Client: My target is an FHA domain-containing protein from Planctomycetota, with this sequence: MIRITLLENDREVPREFPADVVTVGRSSENALEIKESSISRLHCEIAFVGGKAMLINHAKTNGTLVNGKLVGEAMLKAGDEILIGRVKLRFDGASEGAVPPAVGKGGAGGSGTRKKALHRRRRD

My starting minibinder is: SIRLQRRIMRILAKLGSVEIYLEYYRRIMEFMDEKGLGDDDDDNPEYVKFLKRILKEVEAKAAQ

This is the structural model for those sequences.
């Protein structure tokens, strides 16, 4: 489970991906498609491997910034900001695959309680 | 193609080794650099052929 929030001015659009790899880019072939001209067709990917979350940059033109620093690859922590072109994302966390929540403590964590993100309907 | 790359990287992630994951990422990026391929050249025929070879390699690794 990989959690990413799209940040738009004063709006947040949280997304959850039940996968260990989330590719991000302009192409519809990505797990997270963002239709934005400042982003490469395959811009970057976020991967959860061996209990660690990391970002891998694929873009050569505009690159990928993590917390304001240009990276080729970087380990991610919850709360890290990712800038690709004009698009800002926040990494919210990653965990082993989804496990149905059990009553009480279950051991391996499922997705955390989904917060009421600041969610608004936009007139697009 | 981006679908080939997604499949390759998903198989690699399931192996659970960051070292192996990054090794294959670097091999892919080095191939692109050697061929002078840019961000939007994911449909280049030589790149697609290379990715298909990589896919076979990682599928064999996962079957071990």
């Amino acid at each position: 489970m990989i959690r990413i929030t799209l940040l738009e001015n004063d709006r947040e659009v949280p997304r959850e991906f039940p996968a260990d790899v989330v590719t991000v880019g302009r192409s519809s072939e990505n797990a997270l498609e963002i239709k934005e001209s400042s982003i490469s067709r395959l811009h970057c990917e976020i991967a959860f491997v061996g209990g660690k979350a990391m970002l891998i940059n694929h873009a050569k033109t505009n690159g990928t910034l993590v917390n304001g620093k240009l990276v080729g690859e970087a380990m991610l922590k919850a709360g890290d900001e990712i800038l690709i072109g004009r698009v800002k994302l926040r990494f919210d966390g990653a965990s082993e695959g989804a496990v149905p929540p059990a009553v009480g403590k279950g051991g391996a964590g499922g997705s955390g309680t989904r917060k009421k993100a600041l969610h608004r309907r936009r007139r697009d | 193609s981006i679908r080939l790359q997604r499949r390759i990287m998903r198989i690699l992630a399931k192996l659970g080794s960051v070292e192996i994951y990054l090794e294959y990422y670097r091999r892919i990026m080095e191939f692109m650099d050697e061929k002078g391929l840019g961000d939007d050249d994911d449909d280049n025929p030589e790149y697609v052929k290379f990715l298909k070879r990589i896919l076979k390699e990682v599928e064999a690794k996962a079957a071990q």

How does it sit?

Consultant: All structures and outcomes here are computed, so they may be mistaken. Binder helix 1 lies against the target's V21, E29 and L42. Helix 2 covers a largely nonpolar strand surface formed by the target's A47, V49, M54 and I56. An acidic binder loop meets the target's S40, R41, K60 and T61.

Client: Is the M9Y, A13F, R26D variant a gain, a loss or neutral for binding?

Consultant: A large predicted loss. Binder M9 and A13 originally graze the target near V21, and binder R26 forms a salt bridge with target E73. The variant has no reliable placement. Crowding by the rings or repulsion between D26 and E73 could be responsible.

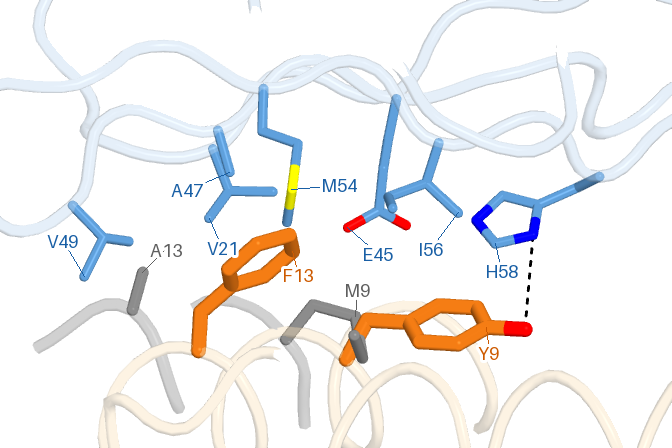
Binder A13F and M9Y near target V21, E45 and V49, with old side chains gray, new ones orange and target residues blue. Only one of the repeated predictions is pictured each time, with dashes for its possible hydrogen bonds; the discussion ignores those that don't recur across predictions.

Client: Is R10I an upgrade or a downgrade?

Consultant: Neither; a sideways move in the predictions. Arginine and isoleucine both rest against target V21, suggesting that this contact needs only a stretch of hydrocarbon.

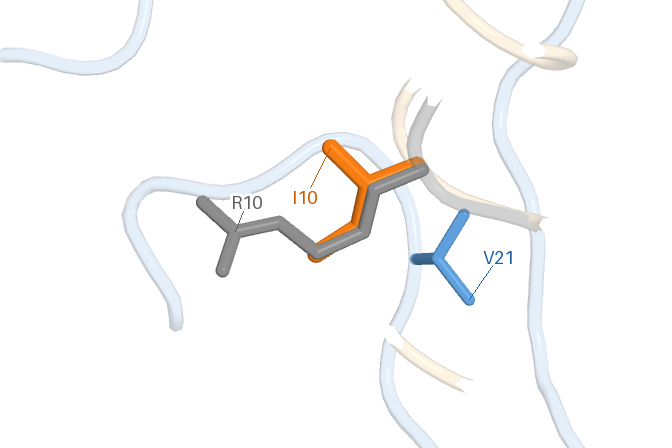
Binder R10I beside target V21.

Client: Would I regret ordering S17N, L22Y, D33E?

Consultant: Probably; predicted binding gets much worse. Binder position 17 still only brushes target V49. Y22 keeps leucine's contacts with target M54 and E73 and adds I56, while E33 loses aspartate's salt bridge to target K60. The lost bridge or the bulkier ring may be costly, but neither is tested alone.

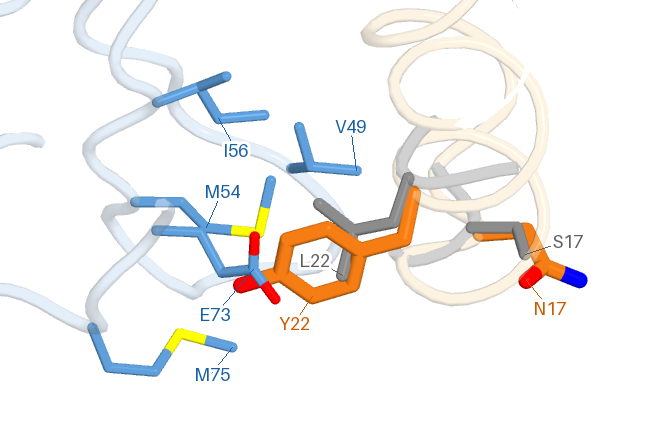
Binder L22Y and S17N with target V49, M54, I56 and E73.

Client: Would R6K, L37D, D42A give me a better binder?

Consultant: No, a far worse one, as modelled. K6 keeps arginine's contact with target T23 and its hydrogen bond to the E29 backbone, but lets go of N30 and A31. Binder A42 gives up a salt bridge to target R41, and position 37 remains marginal. Binder I2, R3 and L22 also lose contacts, so the damage appears to spread.

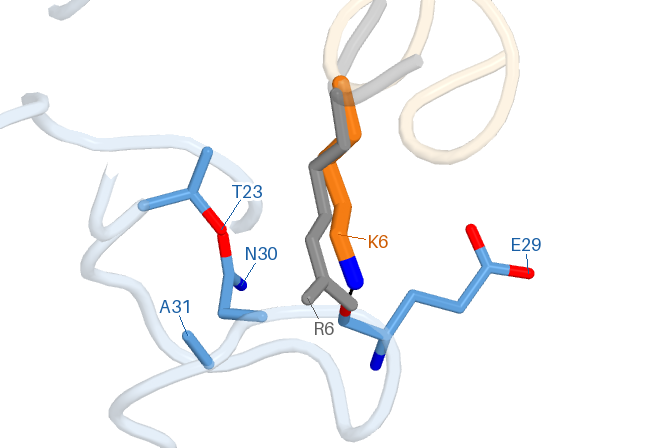
Binder R6K among target T23, E29, N30 and A31.

Client: How would you label R6K, Y21S, L37F?

Consultant: A large computed loss, with no dependable bound arrangement. Binder Y21 normally hydrogen-bonds to target E45 and covers A47, V49 and M54, which serine is too small to span. That is a plausible cause, though R6K is present too, and L37F alters a binder residue at the fringe of target K60.

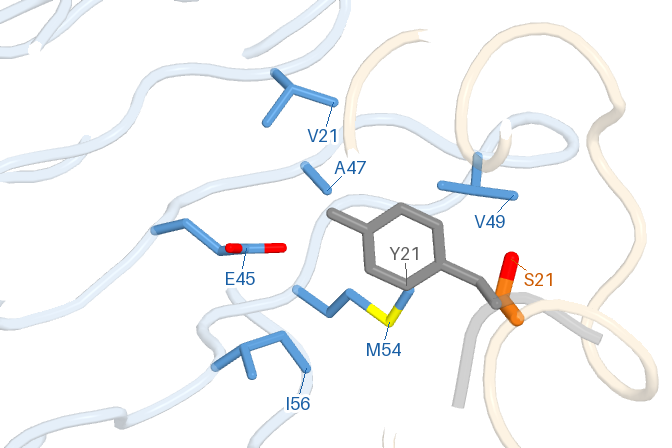
Binder Y21S, laid onto the earlier design's pose, with target E45, A47, V49 and M54.

Client: Does A13S, R26L, D40E move binding up or down?

Consultant: Down, by prediction. Binder position 13 stays in faint contact, and E40 preserves aspartate's salt bridge to the target's R26. The binder's own R26, once leucine, loses its bridge to target E73, which is the likeliest of the possible causes.

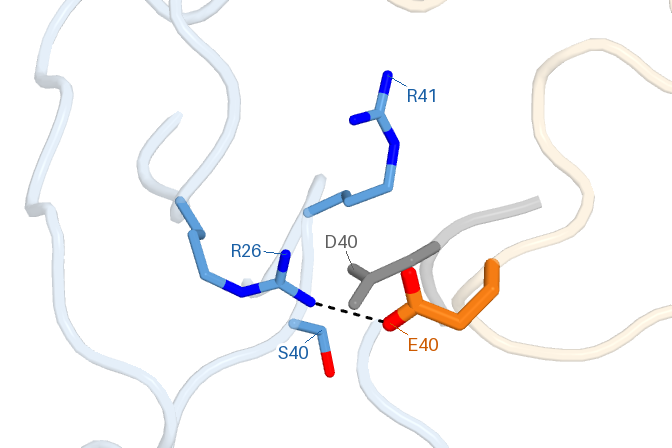
Binder D40E near target R26, S40 and R41.

Client: Is M9S something I'd regret?

Consultant: No, it is predicted to improve binding, and it becomes the working design. Methionine only skims target V21 and E45, whereas serine sits against V21 and hydrogen-bonds to E45. Binder Q5 also trades its hydrogen bond to target H58 for simple contact. A closer fit may help, though this doesn't establish that the new hydrogen bond is the cause.

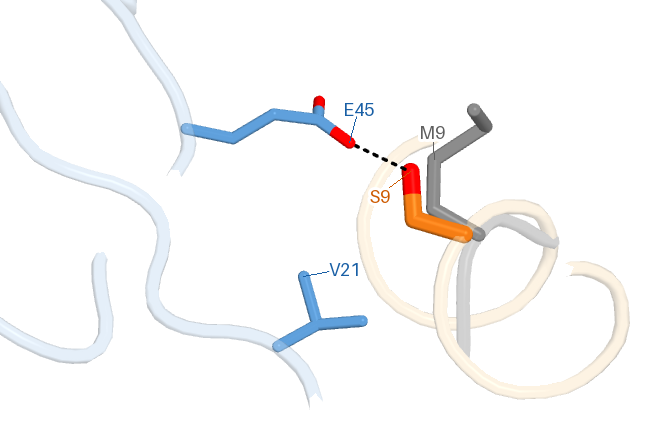
Binder M9S beside target V21 and E45.

Client: Would adding Y24A give me a better binder than I have now?

Consultant: No, an equivalent one is expected. Neither residue at binder position 24 makes lasting contact with the target, so the working design stays.

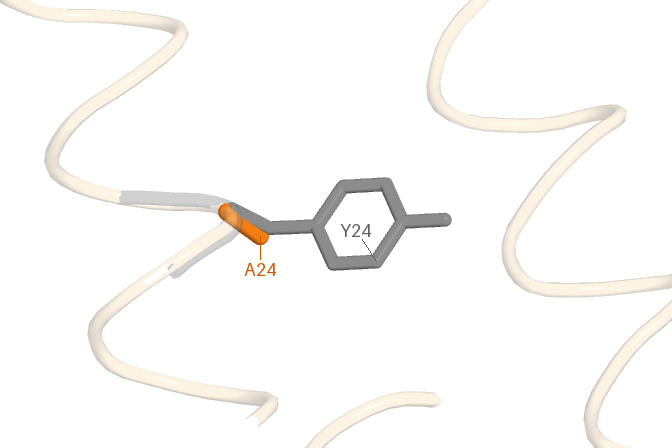
Binder Y24A, with no target residue close enough to draw.

Client: Gain, loss or neutral for I11T, S17D, D40G?

Consultant: Neutral, as computed. Binder position 11 stays off the interface and 17 at its edge. G40 abandons both the salt bridge to target R26 and the contact with R41, so these seem dispensable, perhaps because exposed charges are nearly as comfortable in water.

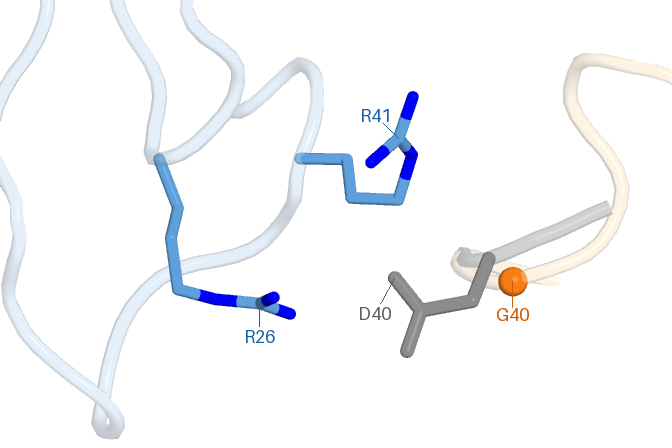
Binder D40G near target R26 and R41.

Client: Is Q5I, S9M, K52E an upgrade or a downgrade?

Consultant: Neither, in the prediction. Binder I5 keeps target L42 but loses H58, M9 touches V21 without bonding to E45, and position 52 stays clear. Binder Y21 slips off target I56, while binder R3 gains a salt bridge to E29 and M29 reaches H58. Those gains may offset the return to methionine.

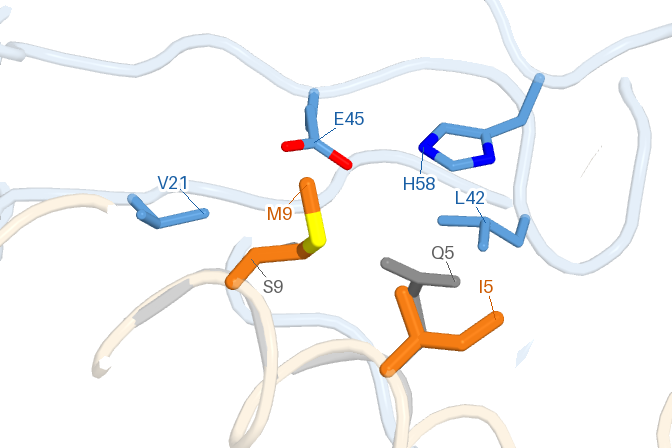
Binder Q5I and S9M with target V21, L42, E45 and H58.

Client: Would I regret S9A?

Consultant: Not really; predicted binding is about unchanged. Alanine keeps the contact with target V21 but cannot hydrogen-bond to E45, and binder Q5 leaves target H58. Serine's advantage over the starting methionine may therefore owe more to compactness than to its hydroxyl. The working design keeps S9.

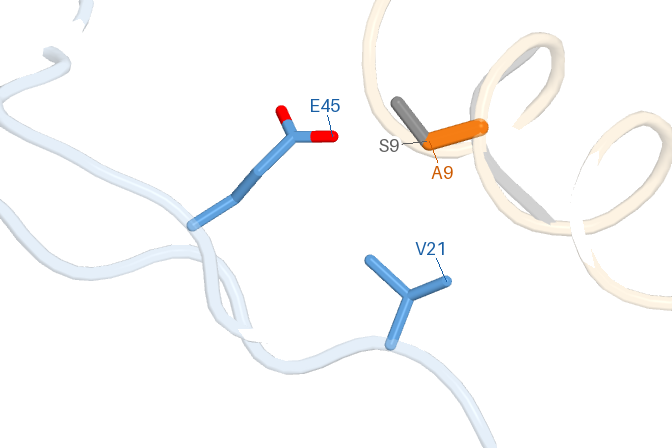
Binder S9A beside target V21 and E45.

Client: Would ordering G16L get me a better binder?

Consultant: No, a comparable one, as modelled. Like glycine, leucine in this binder loop only skirts target V49 and G50, so it seems to bury little extra surface.

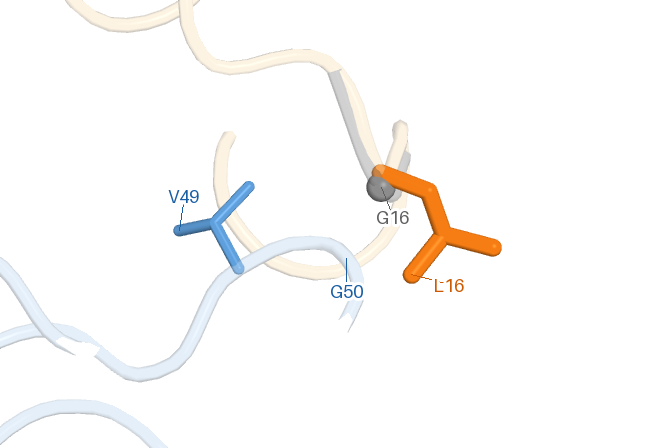
Binder G16L near target V49 and G50.

Client: What label does I2T, D39S, D42E get?

Consultant: A predicted loss. Binder D39 hydrogen-bonds to target S40, T61 and the backbone of K60 and T61; serine retains only the S40 bond. T2 keeps touching target E29 and adds N30, but loses isoleucine's contacts with R41 and L42 and its backbone hydrogen bond to E29. Binder E42 behaves like aspartate, and Y25 loses some contact with target N57. I suspect positions 2 and 39, but can't separate them.

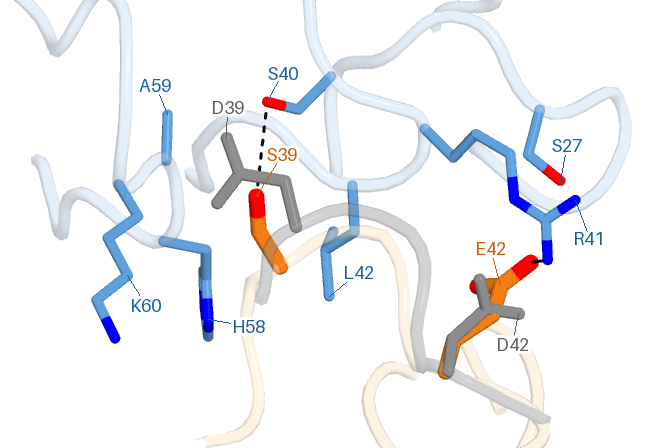
Binder D39S and D42E near target S40, R41 and K60.

Client: Upgrade or downgrade for I20L, M32R, D42L?

Consultant: A predicted upgrade, and the new working design. Binder position 20 stays off the target. Where methionine hardly reaches target K60, R32 lies along it and hydrogen-bonds to the H58 backbone. Binder L42 meets the target's own L42, replacing an aspartate that pairs with target R41 but sits close to the like-charged E29.

Binder D43 now bridges to target R41, Y25 bonds to the G72 backbone and M29 touches H58, while D40 loses its bridge to target R26. Added nonpolar contact, less repulsion and the new hydrogen bonds could all contribute.

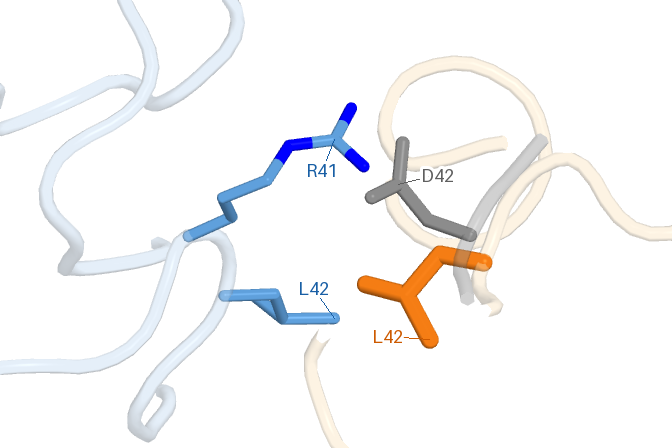
Binder D42L beside target R41 and L42.

Client: Is V18I one I'd regret?

Consultant: Not really; expected binding holds steady. Isoleucine keeps valine's contacts with target V49 and M54 and also reaches K52. Either branched side chain seems to suit this greasy patch, so V18 stays.

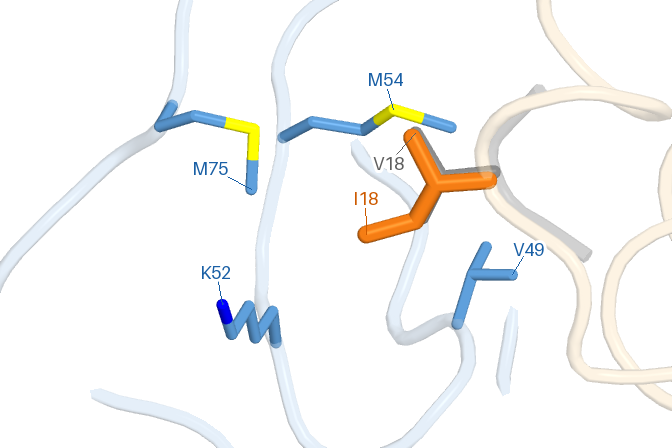
Binder V18I among target V49, K52 and M54.

Client: Would Y21D give me a better binder?

Consultant: No, a much worse one by prediction, with no trustworthy position on the target. Tyrosine covers target A47, V49, M54 and I56 and hydrogen-bonds to E45. Aspartate would leave that nonpolar surface unfilled and bring negative charge toward E45. This lone replacement shows that binder Y21 matters, consistent with the earlier variant containing Y21S.

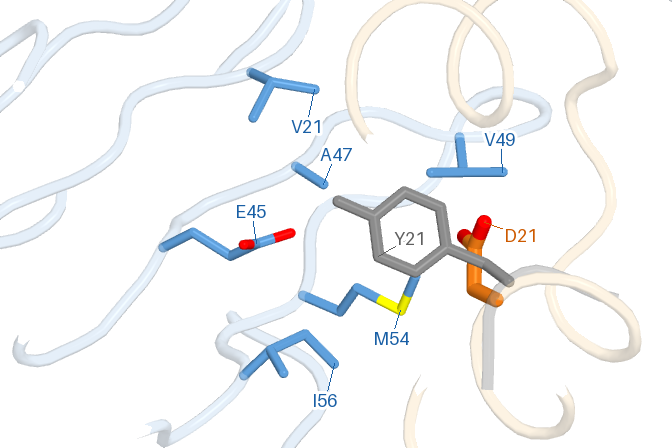
Binder Y21D, laid onto the earlier design's pose, with target E45, A47, V49, M54 and I56.

Client: And G16W: gain, loss or neutral?

Consultant: Neutral, as computed. Where glycine just grazes target V49 and G50, tryptophan lies across them and reaches F48, G51 and E96. The contacts don't explain why that brings no benefit, and G16 stays.

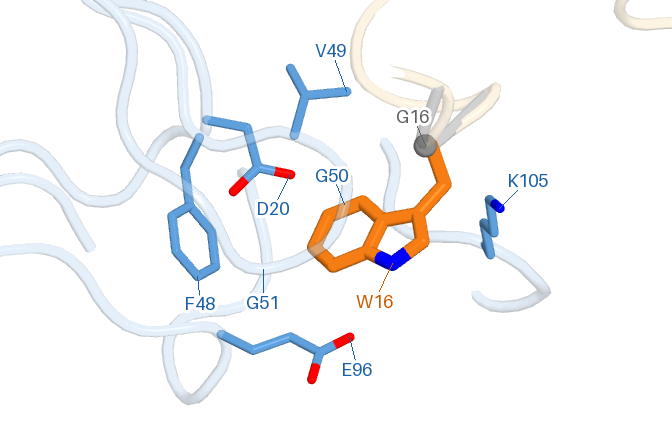
Binder G16W with target F48, V49, G50, G51 and E96.

Client: Which design comes out best?

Consultant: The one carrying M9S, I20L, M32R and D42L. It is predicted to bind far better than the start, with a confidently modelled interface: SIRLQRRISRILAKLGSVELYLEYYRRIMEFRDEKGLGDDDLDNPEYVKFLKRILKEVEAKAAQ

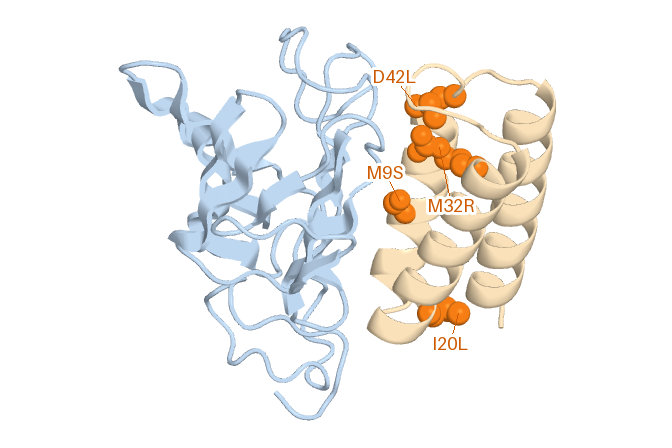
The final complex, with the target pale blue, the binder pale orange and side chains that differ from the start as orange spheres.

Client: So what does this target want?

Consultant: Most clearly, the predictions favor tyrosine at binder position 21, covering the target's nonpolar strands and bonding to E45. Around it, the best design has aliphatic side chains at 18 and 22 against target M54, and Y25 over I56 and H58. Serine or alanine suits binder position 9, beside target V21.

Evidence from combined replacements favors keeping binder I2 and R6 near target E29, R26 opposite E73, D33 opposite K60, and D39 bonded to the S40 and T61 loops. It also favors arginine at binder position 32 together with leucine at 42. Binder positions 10, 16 and 24 tolerate the replacements tried, as 40 appears to.

The predictions argue against a small or acidic residue at binder position 21 and, less firmly, against bulky rings at 9 and 13 together or shortening D39. Extra contact at the rim brings no predicted gain by itself.